The target is an RNA polymerase sigma factor 70 region 4 type 2 domain-containing protein from Paludibaculum: MIQKQVTTESLNEVYTLALLLTGSRRRADAAVTESLRQITDSGVQCASLHEALLQRTVSAALDGPQHGGEELGLPPEMQRVLALPARLRHCFVLRFLQSMPLEQCARLLRIRPEQVTEYAAAAVRMLADVMVSERAA

The starting binder is a nanobody: DVQLQASGGGSVQAGGSLRLSCVASQNLSDSGVYGWYRQVPGSQRERVALIMNDYTDYAGSVEGRFTISRDNAKNSIYLQMNNLKPEDSAVYYCRAYLSRSYWGQGTQVTVSS

Here is the predicted structure of the unmutated complex.
Amino acid sequence: MIQKQVTTESLNEVYTLALLLTGSRRRADAAVTESLRQITDSGVQCASLHEALLQRTVSAALDGPQHGGEELGLPPEMQRVLALPARLRHCFVLRFLQSMPLEQCARLLRIRPEQVTEYAAAAVRMLADVMVSERAA
Amino acid sequence: DVQLQASGGGSVQAGGSLRLSCVASQNLSDSGVYGWYRQVPGSQRERVALIMNDYTDYAGSVEGRFTISRDNAKNSIYLQMNNLKPEDSAVYYCRAYLSRSYWGQGTQVTVSS
Repeated sequence: MIQKQVTTESLNEVYTLALLLTGSRRRADAAVTESLRQITDSGVQCASLHEALLQRTVSAALDGPQHGGEELGLPPEMQRVLALPARLRHCFVLRFLQSMPLEQCARLLRIRPEQVTEYAAAAVRMLADVMVSERAA
Repeated sequence: DVQLQASGGGSVQAGGSLRLSCVASQNLSDSGVYGWYRQVPGSQRERVALIMNDYTDYAGSVEGRFTISRDNAKNSIYLQMNNLKPEDSAVYYCRAYLSRSYWGQGTQVTVSS
């Protein structure tokens, strides 16, 4: 079997996702590092190394204590996402930024699909209000 | 448009309790997000608590001491503040995120040591 390597672009995308989910550089680093270790140790051929890394990293990021308030050095639009309450942020990030299917989001977050939809919509409303307020100021 | 009327502030000794109330001019929305913010002079408003149906979220500094709730029959959102500390002193504002965001007027909370 030919070993596939994770690209730098894939790693950067997954790391950014981990930052947005955890709100913590330390937690994001841990989630990605552990996921890479698991993929390397398994030696199992994956249809997509990006997808394997993404799925493992999302699971690790969602499994743990919530963090907030940390300055992560992200572009302003992403920092605004970090200001969302964790449950609303997770639904928004997975559904709209990652385009993850609704049923998968519901399973990973352990809530009903209706709740994923409602929370993601609430996140959109909160983000839209912040952008309007910043422009008016 | 929704108008929000906040009340219930006052002065209390450390360790005391206060209950803030916020009355909306319209029925509370099932999909609406409602919350309490606070501000000390010279600082930005910070989120204290949020409620959307059964989901609640609290700032770490108040978790375990404050409880947000809603009463649809009275079009009201409440913040029960227990075990108050001097650092909880601030002007408290209620907020609603609906089609757009609405703010109530502030109510002062002062906690003496």

The site is mostly helical. The nanobody's CDR2 covers a largely nonpolar patch formed by target P85, L88, Y119, A122 and M126, with target R87 and E118 alongside, while CDR3 reaches target R125, M126 and D129. Numbering runs sequentially along each chain and follows no antibody scheme. All structures and effects here are computed, and none has been confirmed by experiment. Each design mutates the baseline, meaning the best binder so far.

What happens with D57->E and Y97->F? The aspartate lies against target P85, and the tyrosine against target M126. The predicted effect is negative, and the binder cannot be placed reliably. Both mutations are conservative, one adding a methylene and the other removing a hydroxyl, and neither can be singled out.

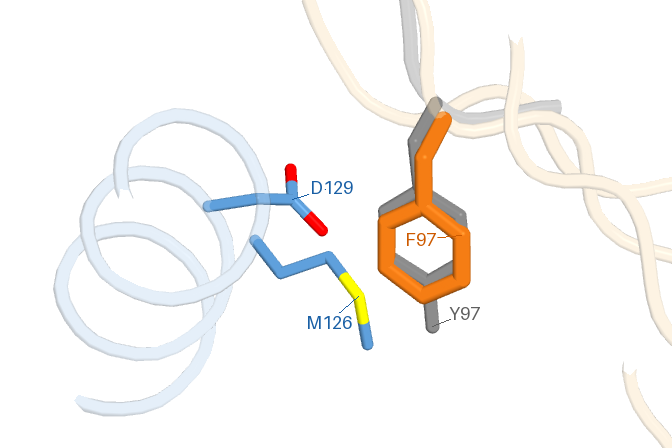
Y97->F is shown beside target M126 and D129, with the old side chain gray, the new one orange and target residues blue. Each close-up shows one of several predicted models, with close polar atoms joined by dashes; the discussion ignores those that don't recur across predictions.

Suppose D57->E, next to target P85, is paired with N53->Q instead? Binder N53 has no consistent partner on the target. This design is predicted to bind worse, and its position is uncertain. The shared D57->E is a suspect, but it has not been tested alone.

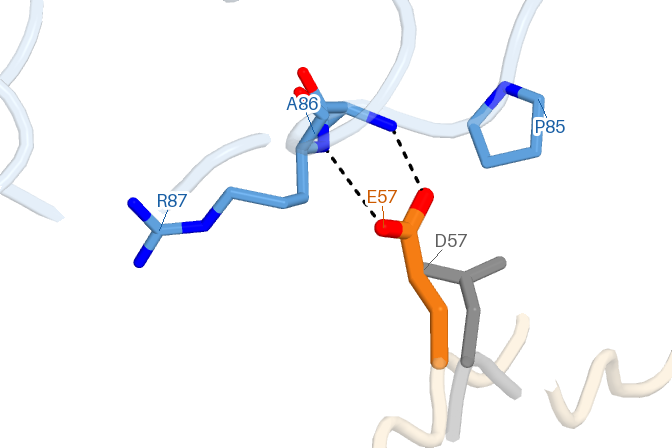
D57->E is shown near target P85, A86 and R87.

How about Y55->F with S101->R? Binder Y55 rests on target P85, R87 and L88 and hydrogen bonds to the R87 backbone, while binder S101 touches target D129. Predicted binding is weaker, with no dependable pose. Removing the tyrosine hydroxyl may cost that hydrogen bond, though the much longer arginine could also be responsible.

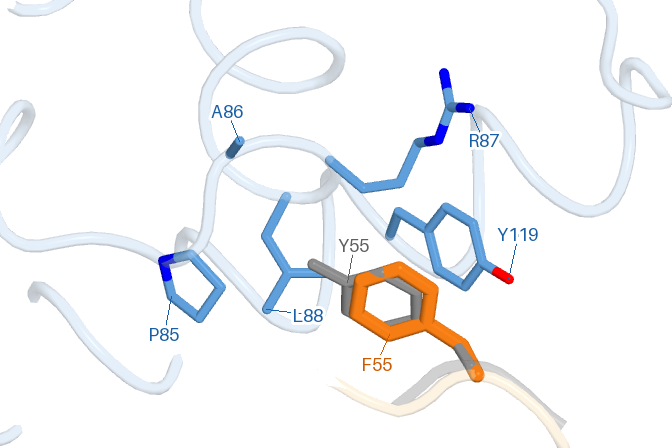
Y55->F is laid onto the baseline pose, near target P85, R87, L88 and Y119.

What do Y55->V and S101->K do at those same positions? Valine replaces the ring lying across target P85, R87 and L88, and lysine replaces the serine beside target D129. The predicted effect is negative. No reliable structure emerges to show whether the lysine reaches that aspartate, and the small valine may give up useful packing.

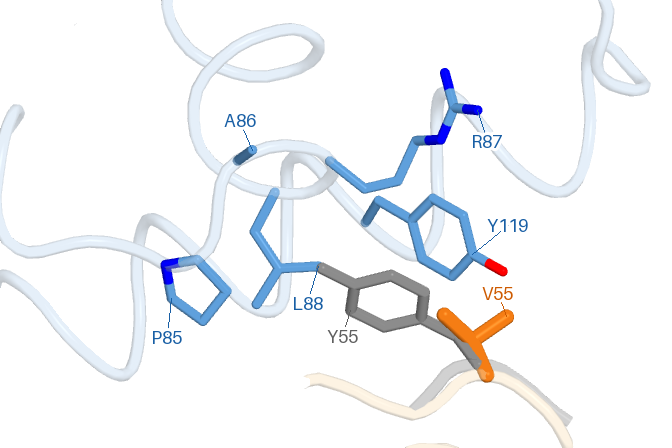
Y55->V is overlaid on the baseline pose, with target P85, R87, L88 and Y119.

And if both become lysine, through Y55->K and S101->K? The tyrosine by target R87 and the serine by target D129 each give way to a positive charge. The nanobody is predicted to bind worse and has no clear placement. Repulsion from target R87 is plausible, but every design with a basic residue at binder position 101 has lost ground, so the cause could lie there.

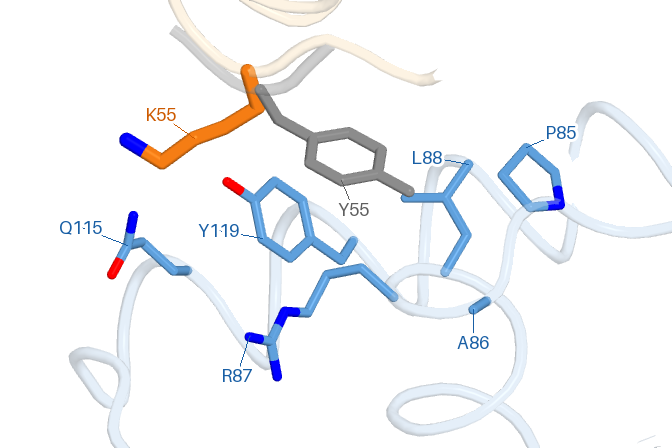
Y55->K is laid onto the baseline pose, near target P85, R87, Q115 and Y119.

What follows from two glutamates, Y55->E and D57->E? Both original residues touch target P85, and the tyrosine also contacts target R87 and L88. Predicted binding is much stronger, and both mutations enter the baseline. Binder E55 forms a salt bridge with target R87, while binder E57 stays on target P85. Elsewhere, binder Q44 gains a hydrogen bond to target S133, binder R47 reaches target M126, and binder M52 meets target R87. Charge pairing is the likeliest explanation, since D57->E also appeared in weaker designs, but the two contributions are not separated.

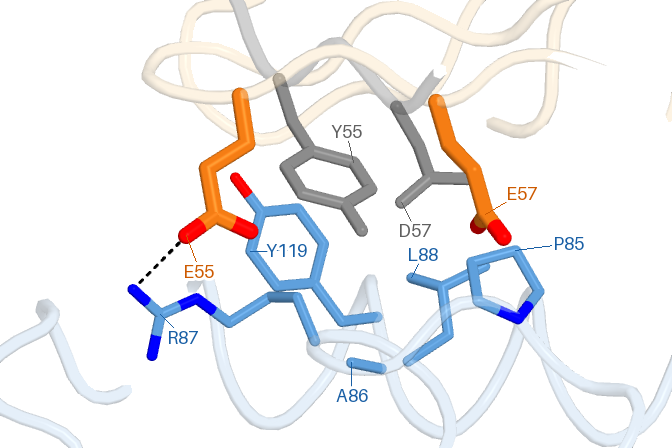
Y55->E and D57->E are shown with target P85, A86, R87, L88 and Y119.

How does this baseline respond to S31->K and D54->Y? Binder S31 now sits against target E114, Q115 and E118, whereas binder D54 makes no lasting contact. The predicted effect is strongly negative, and no trustworthy pose remains. Lysine near two glutamates looks attractive by charge, but it may not fit where serine does. The new tyrosine might also disturb CDR2.

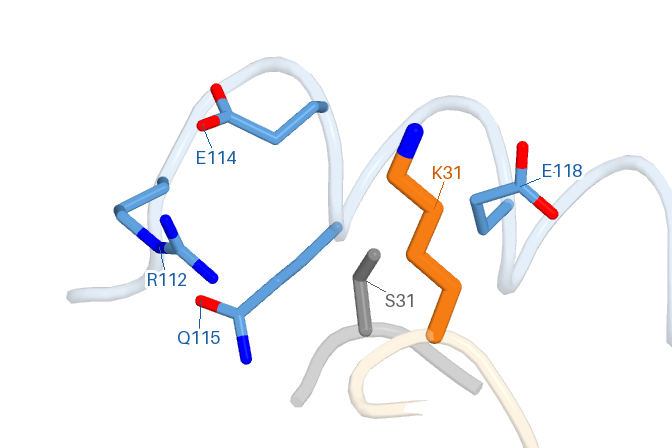
S31->K is shown among target R112, E114, Q115 and E118.

What comes of adding nonpolar bulk with V33->I and L50->W? The valine contacts target Y119 and A122, and the leucine contacts target P85 and M126. This design is predicted to bind far worse. Its placement is unresolved, so crowding is only an inference: a nonpolar patch that is already covered may have no room for larger side chains.

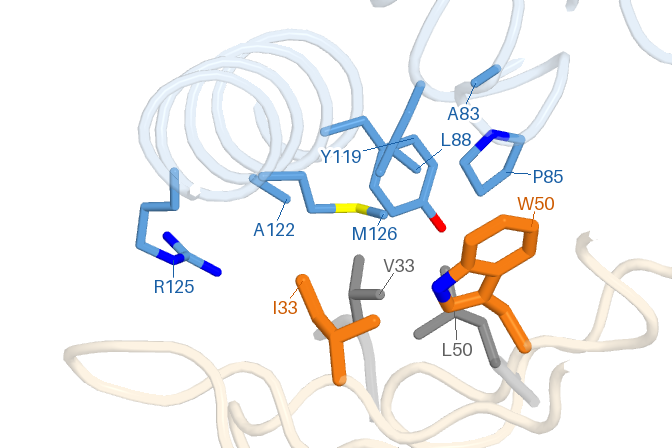
V33->I and L50->W appear with target P85, L88, Y119, A122 and M126.

What about the smaller residues of L50->P and Y97->T? The leucine covers target P85 and M126, and the tyrosine now spans target A122, R125 and M126. Predicted binding is far weaker, without a settled pose. Proline can distort a strand, and threonine offers much less surface than an aromatic ring, so either could explain the loss.

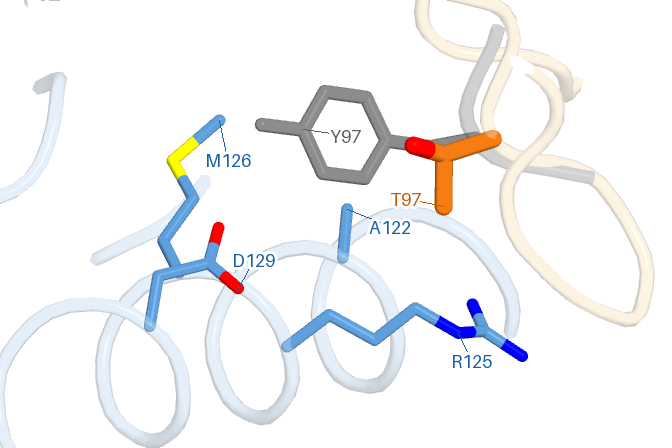
Y97->T is laid onto the baseline pose beside target A122, R125, M126 and D129.

Where do M52->L and R100->E lead? The methionine nestles against target R87, L88 and Y119, while the arginine only grazes target R125. The predicted effect is sharply negative. Binder L52 keeps the same partners and E100 has no regular one, but the pose shifts. Binder S31 loses target E114 and Q115, and binder V33 trades target Y119 for M126. Branched leucine may fit less easily than flexible methionine, or the charge reversal may unsettle CDR3.

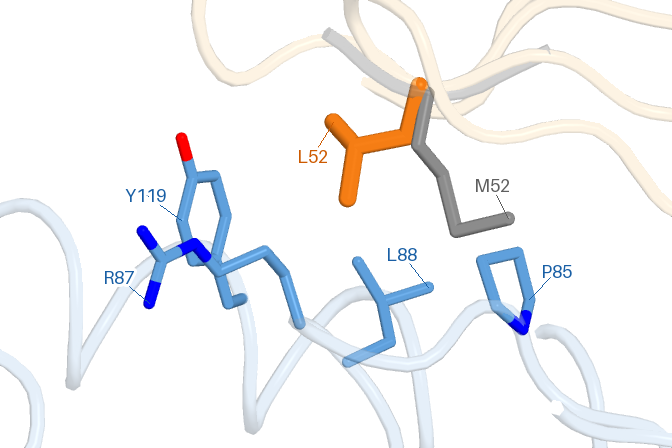
M52->L is shown with target P85, R87, L88 and Y119, the old binder laid onto the new pose.

What does one extra carbon at each of two positions do, in V33->L and D54->E? The valine rests on target Y119 and A122, and the aspartate has no stable contact. Predicted binding is much weaker. Binder L33 contacts target M126 instead, and binder E54 remains unengaged. Binder S31 loses target E114 and Q115, and binder Q44 loses its bond to target S133. The leucine probably fits poorly in the valine's place, though the glutamate is not ruled out.

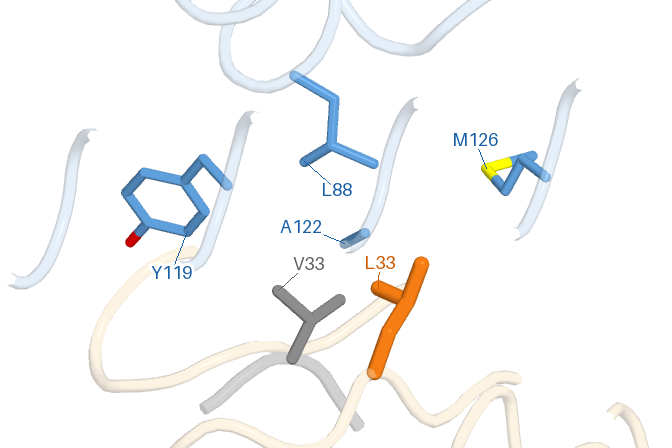
V33->L is shown near target L88, Y119, A122 and M126.

How does V33->L fare alongside L98->E? Besides the valine on target Y119 and A122, this replaces a leucine whose backbone hydrogen bonds to target R125. The design is predicted to bind much worse and cannot be positioned with confidence. Size at binder position 33 may matter again, and the new glutamate could be repelled by target E118.

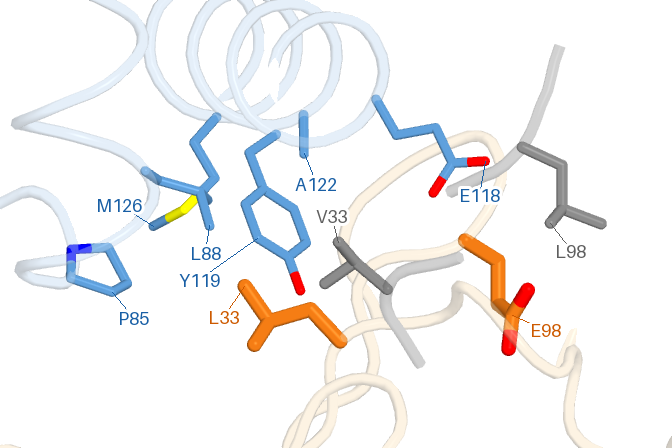
V33->L and L98->E appear with target L88, E118, Y119, A122 and M126.

And V33->L with R95->W? The valine's partners are still target Y119 and A122, and the arginine forms a salt bridge with target D129. The predicted effect is strongly negative. In a shifted pose, binder L33 meets target P85 and L88, and binder W95 lies on target M126. Binder E57 gains a hydrogen bond to the backbone of target G68, but the salt bridge is gone and binder S31 loses target E114, Q115 and E118. The new contacts apparently cannot repay those losses.

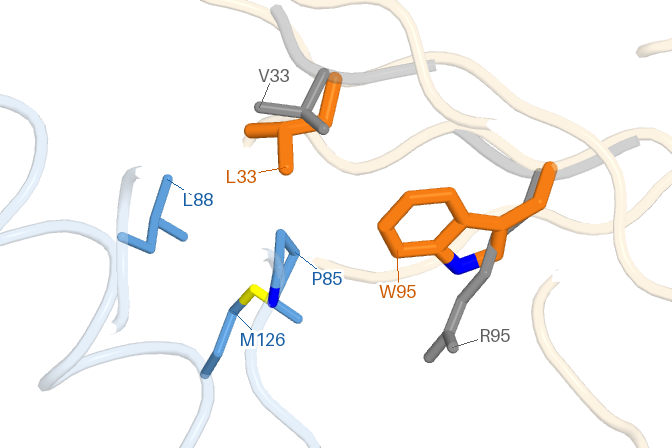
V33->L and R95->W are shown with target P85, L88 and M126, the old binder laid onto the new pose.

What happens when N53->Q and Y97->F come together? The asparagine just brushes target Q115 and Y119, and the tyrosine lies across target A122, R125 and M126. The design is predicted to bind better and becomes the baseline. Binder Q53 hydrogen bonds to target R112 and Q115 and, through its backbone, to target Y119, while binder F97 keeps the tyrosine's partners. Glutamine's longer reach may be what helps. Each mutation appeared earlier in a weaker design, so their value seems to depend on the surrounding sequence.

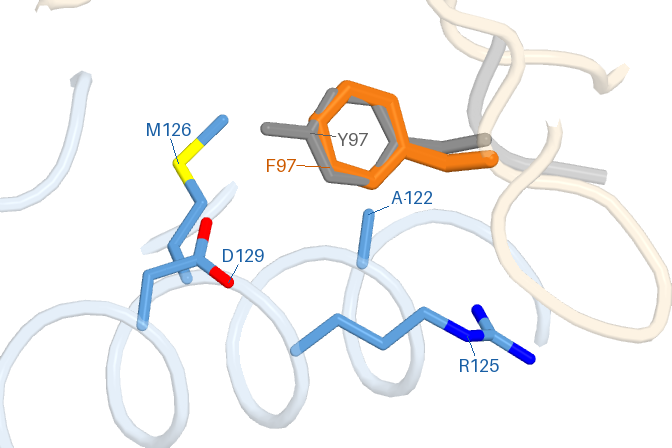
Y97->F is shown against target A122, R125, M126 and D129.

What do L98->F and R100->G do to CDR3? The leucine's backbone bonds to target R125, which the arginine touches only lightly. The predicted effect is positive, and both mutations are kept. Binder F98 rests on target E118, and the backbone of binder S99 switches its hydrogen bond from target R125 to E118. Binder S31 bonds to target R112, and the backbone of binder D30 to target Q115, while binder Q53 gives up its bonds to target R112 and Y119. The ring's broad surface and glycine's flexibility may together let the loops settle more favorably.

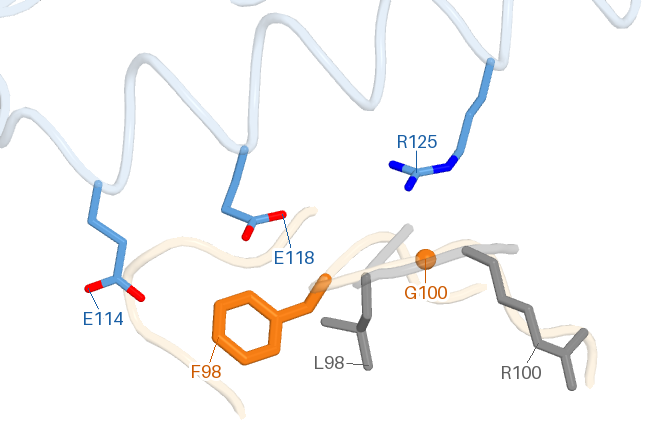
L98->F and R100->G are shown near target E114, E118 and R125.

What if one side chain shrinks and another grows, with L50->A and F97->W? The leucine touches target P85 and M126, and the phenylalanine touches target A122, R125 and M126. Predicted binding is far weaker. Binder A50 scarcely reaches target P85 and loses M126, while binder W97 finds no new partner. Lost packing at position 50 is the likelier cause, though the tryptophan's bulk may contribute.

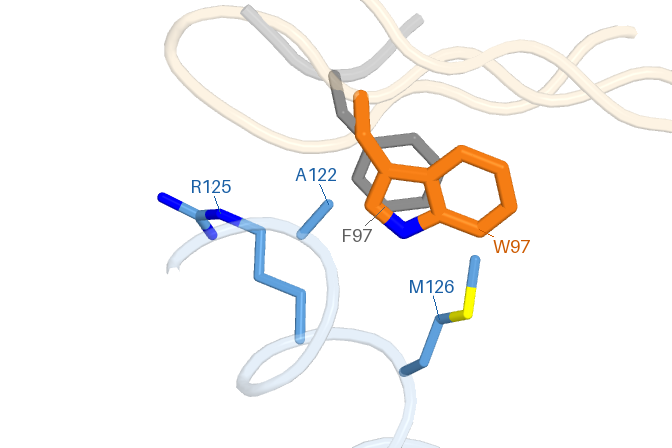
F97->W is shown beside target A122, R125 and M126.

The best design carries N53->Q, Y55->E, D57->E, Y97->F, L98->F and R100->G, has a confidently modelled interface, and is predicted to bind far better than the start: DVQLQASGGGSVQAGGSLRLSCVASQNLSDSGVYGWYRQVPGSQRERVALIMQDETEYAGSVEGRFTISRDNAKNSIYLQMNNLKPEDSAVYYCRAFFSGSYWGQGTQVTVSS

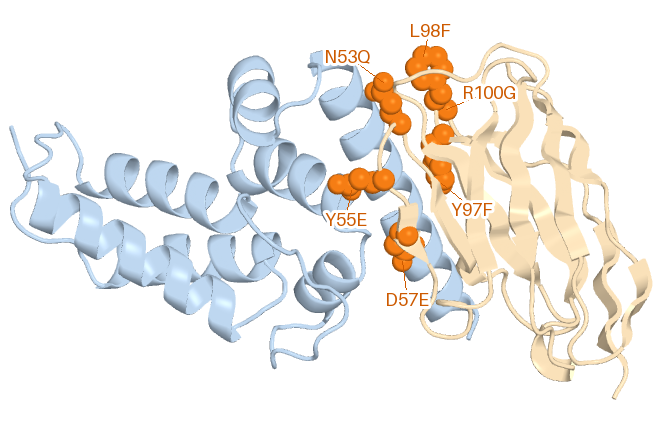
The whole complex shows the target in pale blue, the binder in pale orange and the mutated side chains as orange spheres.

The predictions favor a closely fitted nonpolar center flanked by complementary charges. Binder V33, L50, M52 and F97 cover the patch formed by target P85, L88, Y119, A122 and M126. On one side, glutamate at binder position 55, introduced together with E57, pairs with target R87. On the other, binder R95 pairs with target D129. Around them, a small polar S31 and a longer Q53 on the binder hydrogen bond to target R112 and Q115, aromatic binder F98, accompanied by G100, meets target E118, and framework Q44 and R47 add further hydrogen bonds.

The predictions disfavor designs that enlarge binder V33, replace L50, M52 or R95, drop the ring at 97, or put basic residues at 31 or 101. Every mutation was tested with a partner, so these cautions apply most firmly to the combinations tried.